Designing a minibinder against a bacterial nucleotidyl transferase domain

The target is a bacterial polymerase nucleotidyl transferase domain-containing protein.

Target sequence: MSVEEIKQSIAPILERNDVSFAGVFGSSARGENQPDSDLDLLVRFDTPKGLFALAGLQRELAERLRRDVDLVTEGALHPLMKPKVMRDLKVIYGE

Starting binder: SLSLEEVINKLYARLDEIEKIEDHEEFQKRIQEVLDILKANITPSMREAFDVLEREVKFSPGGHALEIRIVRQGLLEFKEQDRKELAEKAANGQ

The two are predicted to dock like this:
């Protein structure tokens, strides 16, 4: 599934969960994954979400995409790791 | 056996001690012990949220203050969720 297909498939889920921004990063963004590898998503919300809301979103995305999804929020990303993550980032929702 | 709330209260005390550890390798070991204890004491319904917490800790390495804050906030969320589930059982006929 291409990045554009992922984007169109999950946009409604992201919208109803108050996601303002989402991007694919890691090996999936570089095309280095095997087909059944986890999908790494960086997300930002309009309002802060807790772990249980994140777990629910992660499950819903995994069901739609038929592969495991690993959500990471911007707030959890250490400043020293941001350049590497952002370098590989492919934005799929918001700006 | 201890309730999840009692376990979490003990984990807070551990975090206060861990926050003072300067050695990065020792700090990471002790944080992992906290996570392992939490994992062993949650119900299956909470496992996906635990996986999110563990992943967020992995993305904050080298930031001891950030890791402590992430884990403290996570412990609060698990305590709140436990209280909600207990209240739901009471409302549904307990």
């Amino acid at each position: 599934m291409s990045v554009e297909e992922i984007k169109q498939s999950i946009a409604p889920i992201l919208e109803r969960n108050d996601v303002s921004f989402a991007g694919v990063f890691g090996s999936s963004a570089r095309g280095e994954n095997q087909p059944d590898s986890d999908l790494d998503l960086l997300v930002r919300f309009d309002t802060p979400k807790g772990l249980f809301a994140l777990a629910g979103l992660q499950r819903e995305l995994a069901e739609r995409l038929r592969r495991d999804v690993d959500l990471v929020t911007e707030g959890a990303l250490h400043p020293l790791m941001k350049p590497k993550v952002m370098r590989d980032l492919k934005v799929i929702y918001g700006e | 056996s201890l309730s999840l709330e009692e376990v979490i209260n003990k984990l807070y005390a551990r975090l206060d001690e861990i926050e003072k550890i300067e050695d990065h390798e020792e700090f990471q070991k002790r944080i992992q012990e906290v996570l392992d204890i939490l994992k062993a004491n949650i119900t299956p319904s909470m496992r996906e949220a635990f996986d999110v917490l563990e992943r967020e800790v992995k993305f904050s390495p080298g930031g001891h203050a950030l890791e402590i804050r992430i884990v403290r906030q996570g412990l609060l969320e698990f305590k709140e969720q436990d209280r909600k589930e207990l209240a739901e059982k009471a409302a549904n006929g307990q």

All structures and binding outcomes here are predictions drawn from modelled interfaces, not measurements.

The first variant was Ser60→Phe/Glu77→Lys. Ser60, in binder helix 3, grazed target Ala76 and His78, while Glu77, in helix 4, lay against target Gly50 and Leu51 and hydrogen-bonded to the Leu51 backbone. The predicted loss was large, and no reliable binding mode emerged. Lysine cannot accept that hydrogen bond, and phenylalanine may have been too bulky.

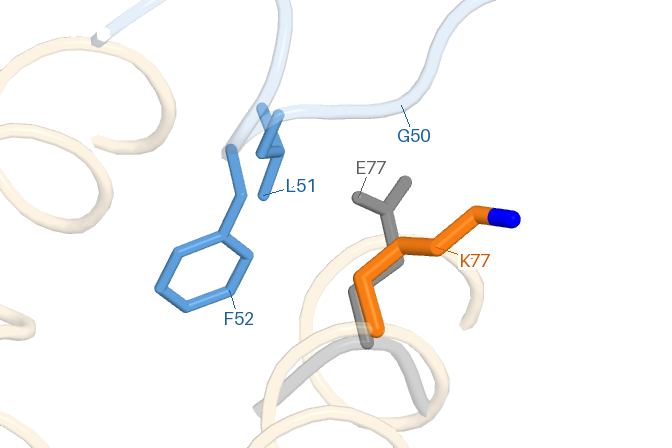
Glu77→Lys beside target Gly50, Leu51 and Phe52, with the old side chain gray, the new one orange and target residues blue. Dashes in these pictures mark polar contacts in a single prediction; the discussion ignores those that don't recur across predictions.

In Glu56→Ile/Gly74→Ile, the helix 3 glutamate had hydrogen-bonded to target Thr73 and touched Ala76, and the helix 4 glycine had skimmed Leu51. The pair was expected to reduce affinity sharply, and the complex could not be modelled with confidence. Either a lost polar anchor or crowding at position 74 could explain this.

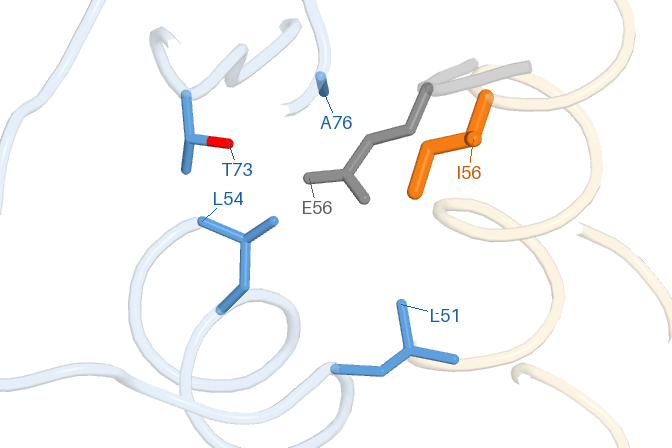
Glu56→Ile near target Thr73 and Ala76.

Glu48→Gln/Arg55→Gln neutralized two helix 3 charges. Glu48 had formed a salt bridge with target Arg59. Arg55 had formed one with Asp70, besides touching Val72 and hydrogen-bonding to Gln58 and the Leu71 backbone. The modelled interaction got weaker. Both glutamines made hydrogen bonds, but the salt bridges and the Val72 contact disappeared, suggesting that charge mattered.

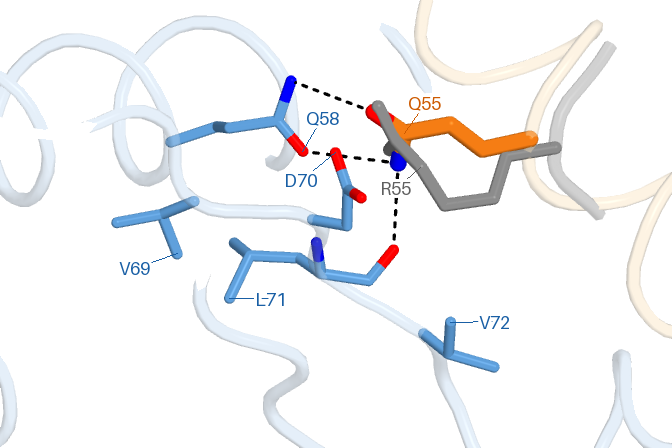
Arg55→Gln with target Gln58, Asp70, Leu71 and Val72.

Next came Phe59→Leu/Leu66→Gln. Phe59, in helix 3, nestled against target Phe25, Val72, Leu77 and Met81 and shared a backbone hydrogen bond with His78, which Leu66 touched from helix 4. Predicted affinity hardly moved, and the starting design stayed. Leu59 retained only Val72 and the backbone bond, while Gln66 made no lasting contact. Binder Glu56 lost its Thr73 bond, though new packing elsewhere may have compensated.

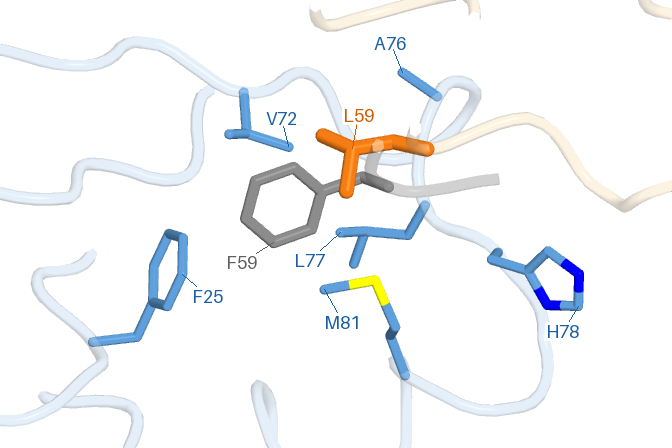
Phe59→Leu among target Phe25, Val72, Leu77 and Met81.

Ser60→Ala/Gly63→Ala changed the serine near target Ala76 and His78 and a loop glycine that brushed His78. The modelled interface improved, making this the current lead. Ala63 now rested on His78 as binder Leu66 let go of it, and Ala60 remained marginal. The added methyl at 63 may have filled a gap, or the alanines may have steadied the backbone.

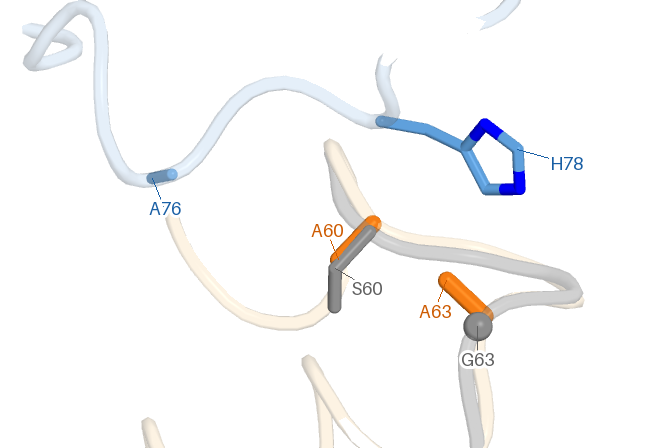
Ser60→Ala/Gly63→Ala beside target Ala76 and His78.

Glu77→Ser/Phe78→Trp altered the glutamate bonded to the target's Leu51 backbone and its helix 4 neighbor, which lay on Leu51 and Phe52. This was computed to be strongly unfavorable. Trp78 kept the same partners, but Ser77 scarcely reached the target. The missing hydrogen bond was a plausible cause, though the larger ring could also have contributed.

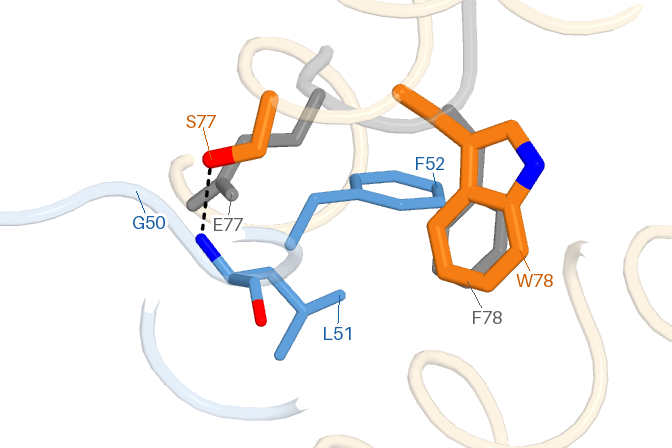
Glu77→Ser/Phe78→Trp against target Gly50, Leu51 and Phe52.

Leu53→Gln/Arg55→Gly replaced a helix 3 leucine touching target Leu51 and the arginine paired with Asp70. A steep predicted loss followed, with no dependable docking arrangement. Glycine removed the arginine's polar network and tends to loosen helices, while glutamine probably suited the hydrophobic Leu51 poorly.

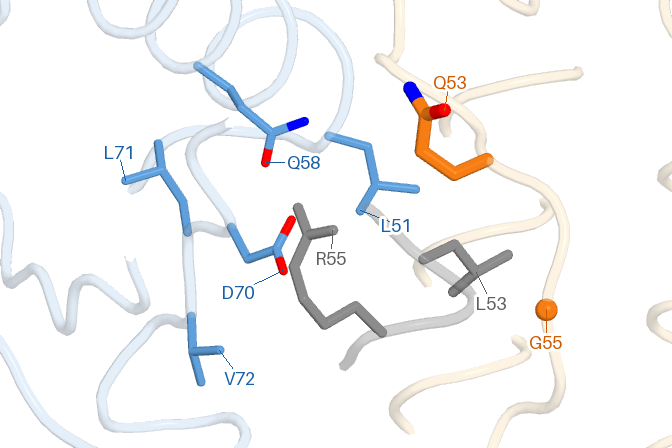
Leu53→Gln/Arg55→Gly laid onto the earlier design's pose, with target Leu51, Gln58 and Asp70.

In Ala49→Ile/Arg69→Leu, the helix 3 alanine had sat against target Leu51 and Phe52, and the helix 4 arginine had only grazed Gly75. The modelled interface deteriorated severely, leaving the binder's placement uncertain. A branched side chain may not have fitted at 49, although the arginine's loss could also have mattered.

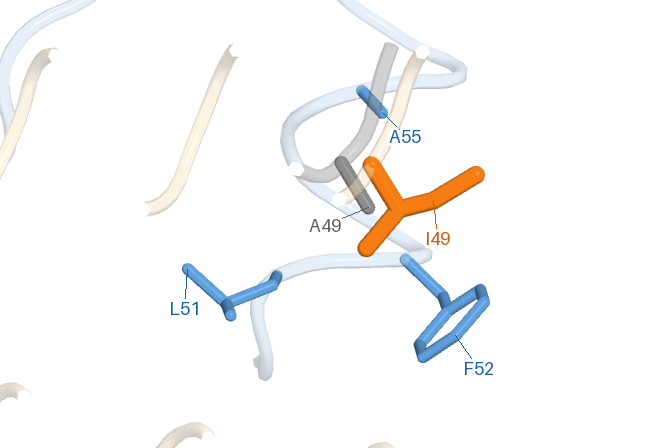
Ala49→Ile near target Leu51, Phe52 and Ala55.

Arg55→Lys/Glu56→Asp shortened the side chains that engaged target Asp70 and Thr73 while preserving their charges. The variant was expected to reduce affinity. Lys55 kept the salt bridge and hydrogen bonds but lost the arginine's packing, and Asp56 touched Ala76 without bonding to Thr73. Reach and shape apparently counted alongside charge.

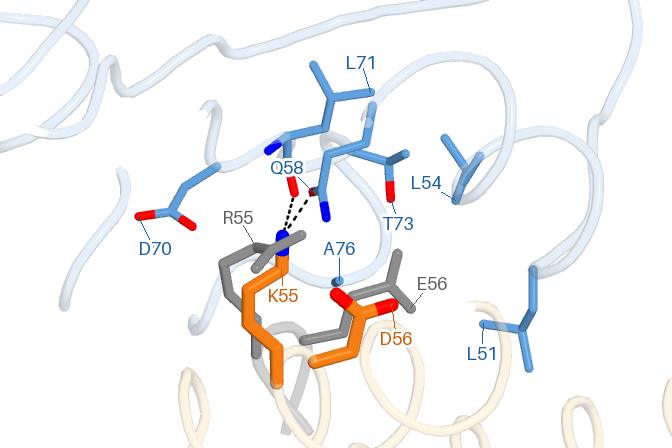
Arg55→Lys/Glu56→Asp with target Gln58, Asp70, Thr73 and Ala76.

Val52→Ala/Ala60→Ile changed a helix 3 valine seated among target Leu51, Leu54 and Ala55, and the alanine near Ala76 and His78. The modelled interaction got much weaker. Ala52 made only glancing contact, while Ile60 pressed on His78 and binder Ala63 lost its hold there. Binder Arg55 and Phe59 also shed some packing. The pair probably left a hollow at one site and crowded the other.

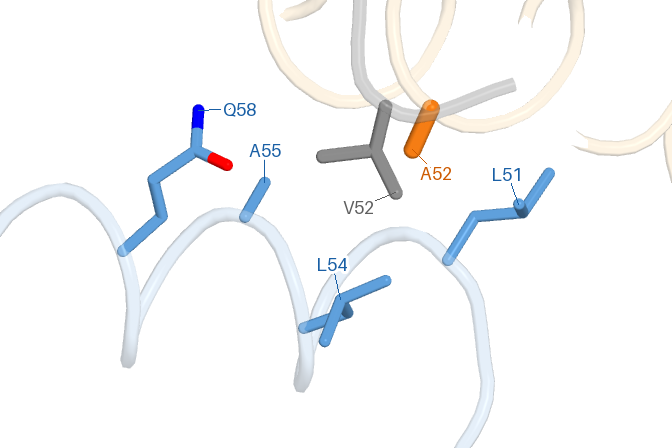
Val52→Ala among target Leu51, Leu54 and Ala55.

Glu48→Asp/Phe59→Arg involved the salt bridge to target Arg59 and the ring lying on Phe25, Val72 and Leu77. The outcome was computed to be about neutral, and the current lead stood. Aspartate kept the bridge. The binder's new arginine touched Val72 and paired with Asp70, perhaps offsetting the lost ring contacts and backbone bonds to target His78 and Leu71.

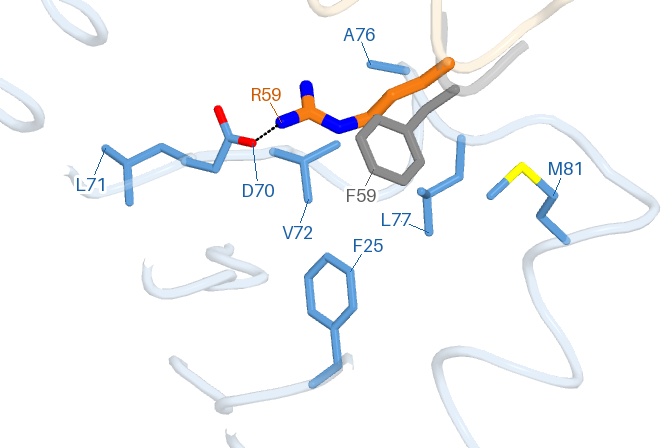
Phe59→Arg with target Phe25, Asp70, Val72 and Leu77.

Ala63→Tyr/Glu77→Phe put aromatic rings in place of the alanine on target His78 and the glutamate bonded to Leu51. It brought a large predicted loss and no credible complex. Position 77 again lacked a hydrogen-bond acceptor, and tyrosine may have overfilled the space by His78.

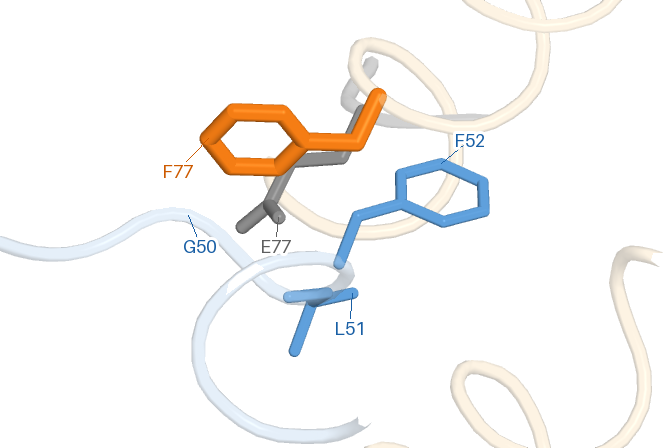
Glu77→Phe beside target Gly50, Leu51 and Phe52.

Leu2→Met/Pro61→Gln changed an N-terminal residue with no stable target contact and a loop proline that touched target Met81. This was expected to enhance affinity greatly, and it became the current lead. Met2 still made no steady contact and Gln61 only brushed His78, but binder Glu56 gained a hydrogen bond to the Thr73 backbone, and Ala60 a backbone bond to Ala76. Removing proline may have let the end of helix 3 settle closer, though neither replacement was tested alone.

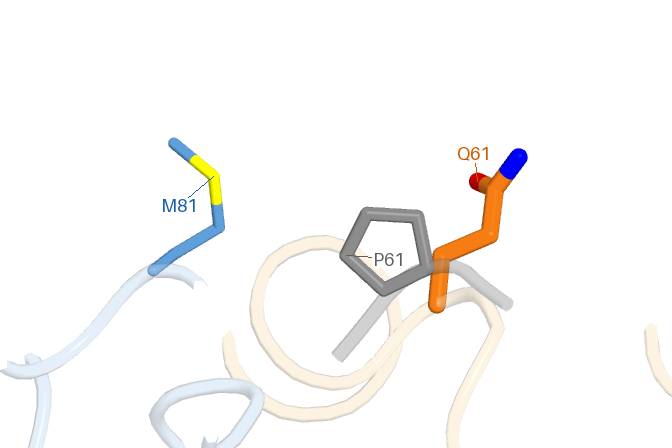
Pro61→Gln near target Met81.

Ala49→Glu/Ala60→Asp placed acids where alanines had touched target Leu51 and Phe52 and bonded to the Ala76 backbone. The modelled interface deteriorated markedly. Glu49 gained a salt bridge to target Arg59 but left Leu51, and Asp60 moved onto Met81. The backbone bonds from binder positions 59 and 60 both vanished, suggesting that the larger, charged residues disturbed a close fit.

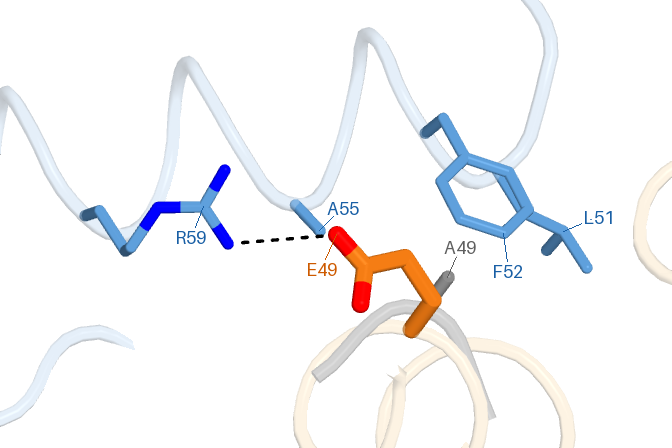
Ala49→Glu with target Leu51, Phe52 and Arg59.

In Glu56→Ala/Leu66→Pro, the glutamate had gripped both the side chain and backbone of target Thr73, and both residues had touched Ala76. The result was computed to be highly unfavorable. Ala56 merely skimmed Ala76, and Pro66 had no lasting partner. Losing the Thr73 bonds probably hurt, and proline may have distorted helix 4.

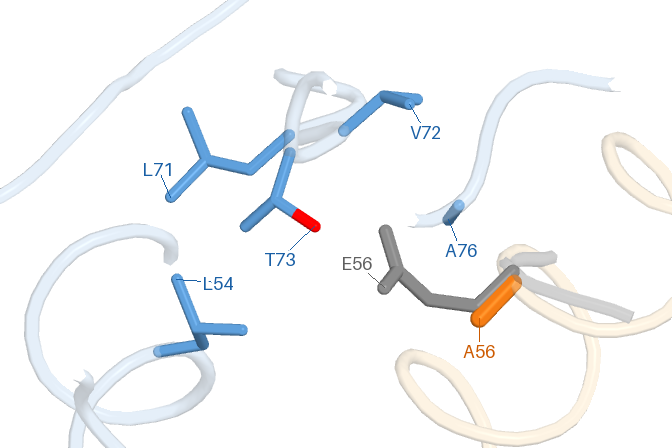
Glu56→Ala near target Thr73 and Ala76.

Phe59→Trp/Gln61→Lys enlarged the ring on target Phe25, Val72 and Leu77 and charged the residue beside His78. The modelled interaction was essentially unchanged, so the current lead was kept. Trp59 preserved the old contacts and also reached Val85, while Lys61 stayed peripheral. The extra packing brought no evident benefit.

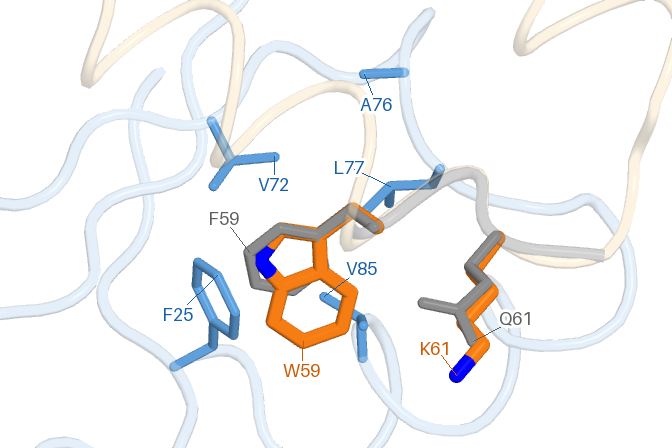
Phe59→Trp/Gln61→Lys with target Phe25, Val72, Leu77 and Val85.

Glu48→Ile/Leu53→Ser replaced the partners of target Arg59 and Leu51. A predicted loss resulted. Ile48 lay against Ala55 and Arg59 without a salt bridge, and Ser53 still touched Leu51, though with less nonpolar surface. Either change could have been responsible.

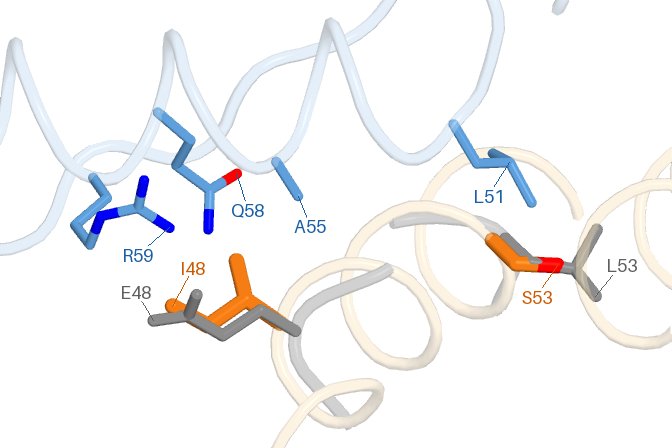
Glu48→Ile/Leu53→Ser with target Leu51, Ala55 and Arg59.

The best design overall carried Leu2→Met/Ser60→Ala/Pro61→Gln/Gly63→Ala, with a confidently modelled interface and a large predicted gain over the start.

Final binder: SMSLEEVINKLYARLDEIEKIEDHEEFQKRIQEVLDILKANITPSMREAFDVLEREVKFAQGAHALEIRIVRQGLLEFKEQDRKELAEKAANGQ

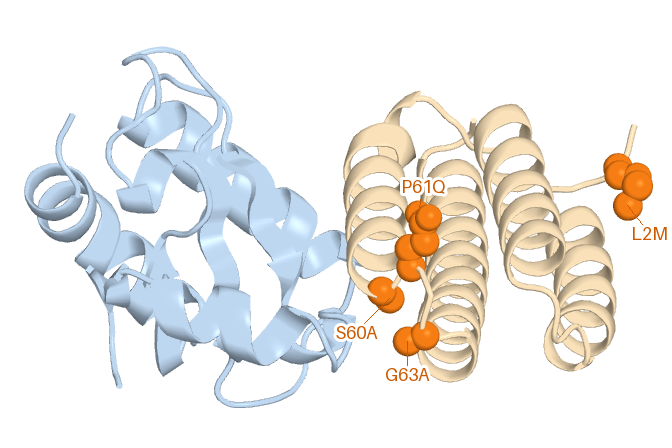
The final complex, with the target pale blue, the binder pale orange and side chains that differ from the start as orange spheres.

Because replacements came in pairs, the lessons for single positions are inferences. The predictions favor a nonpolar cover over the target's Leu51, Phe52, Leu54 and Ala55, supplied by binder Met46, Ala49, Val52, Leu53 and Phe78. Around it they favor well-placed charged side chains: an acid at 48 for target Arg59, Arg55 for Gln58, Asp70 and Leu71, Glu56 for Thr73, and Glu77 for the Leu51 backbone.

Near target Ala76 and His78, they favor alanines at binder positions 60 and 63, with glutamine or lysine rather than proline at 61. Position 59 was permissive, accepting leucine, arginine or tryptophan with little predicted change. The models argue against adding bulk at 49, 60, 63 or 74, shrinking the nonpolar residues at 52 and 53, putting proline at 66, and shortening or neutralizing the side chains at 55, 56 and 77.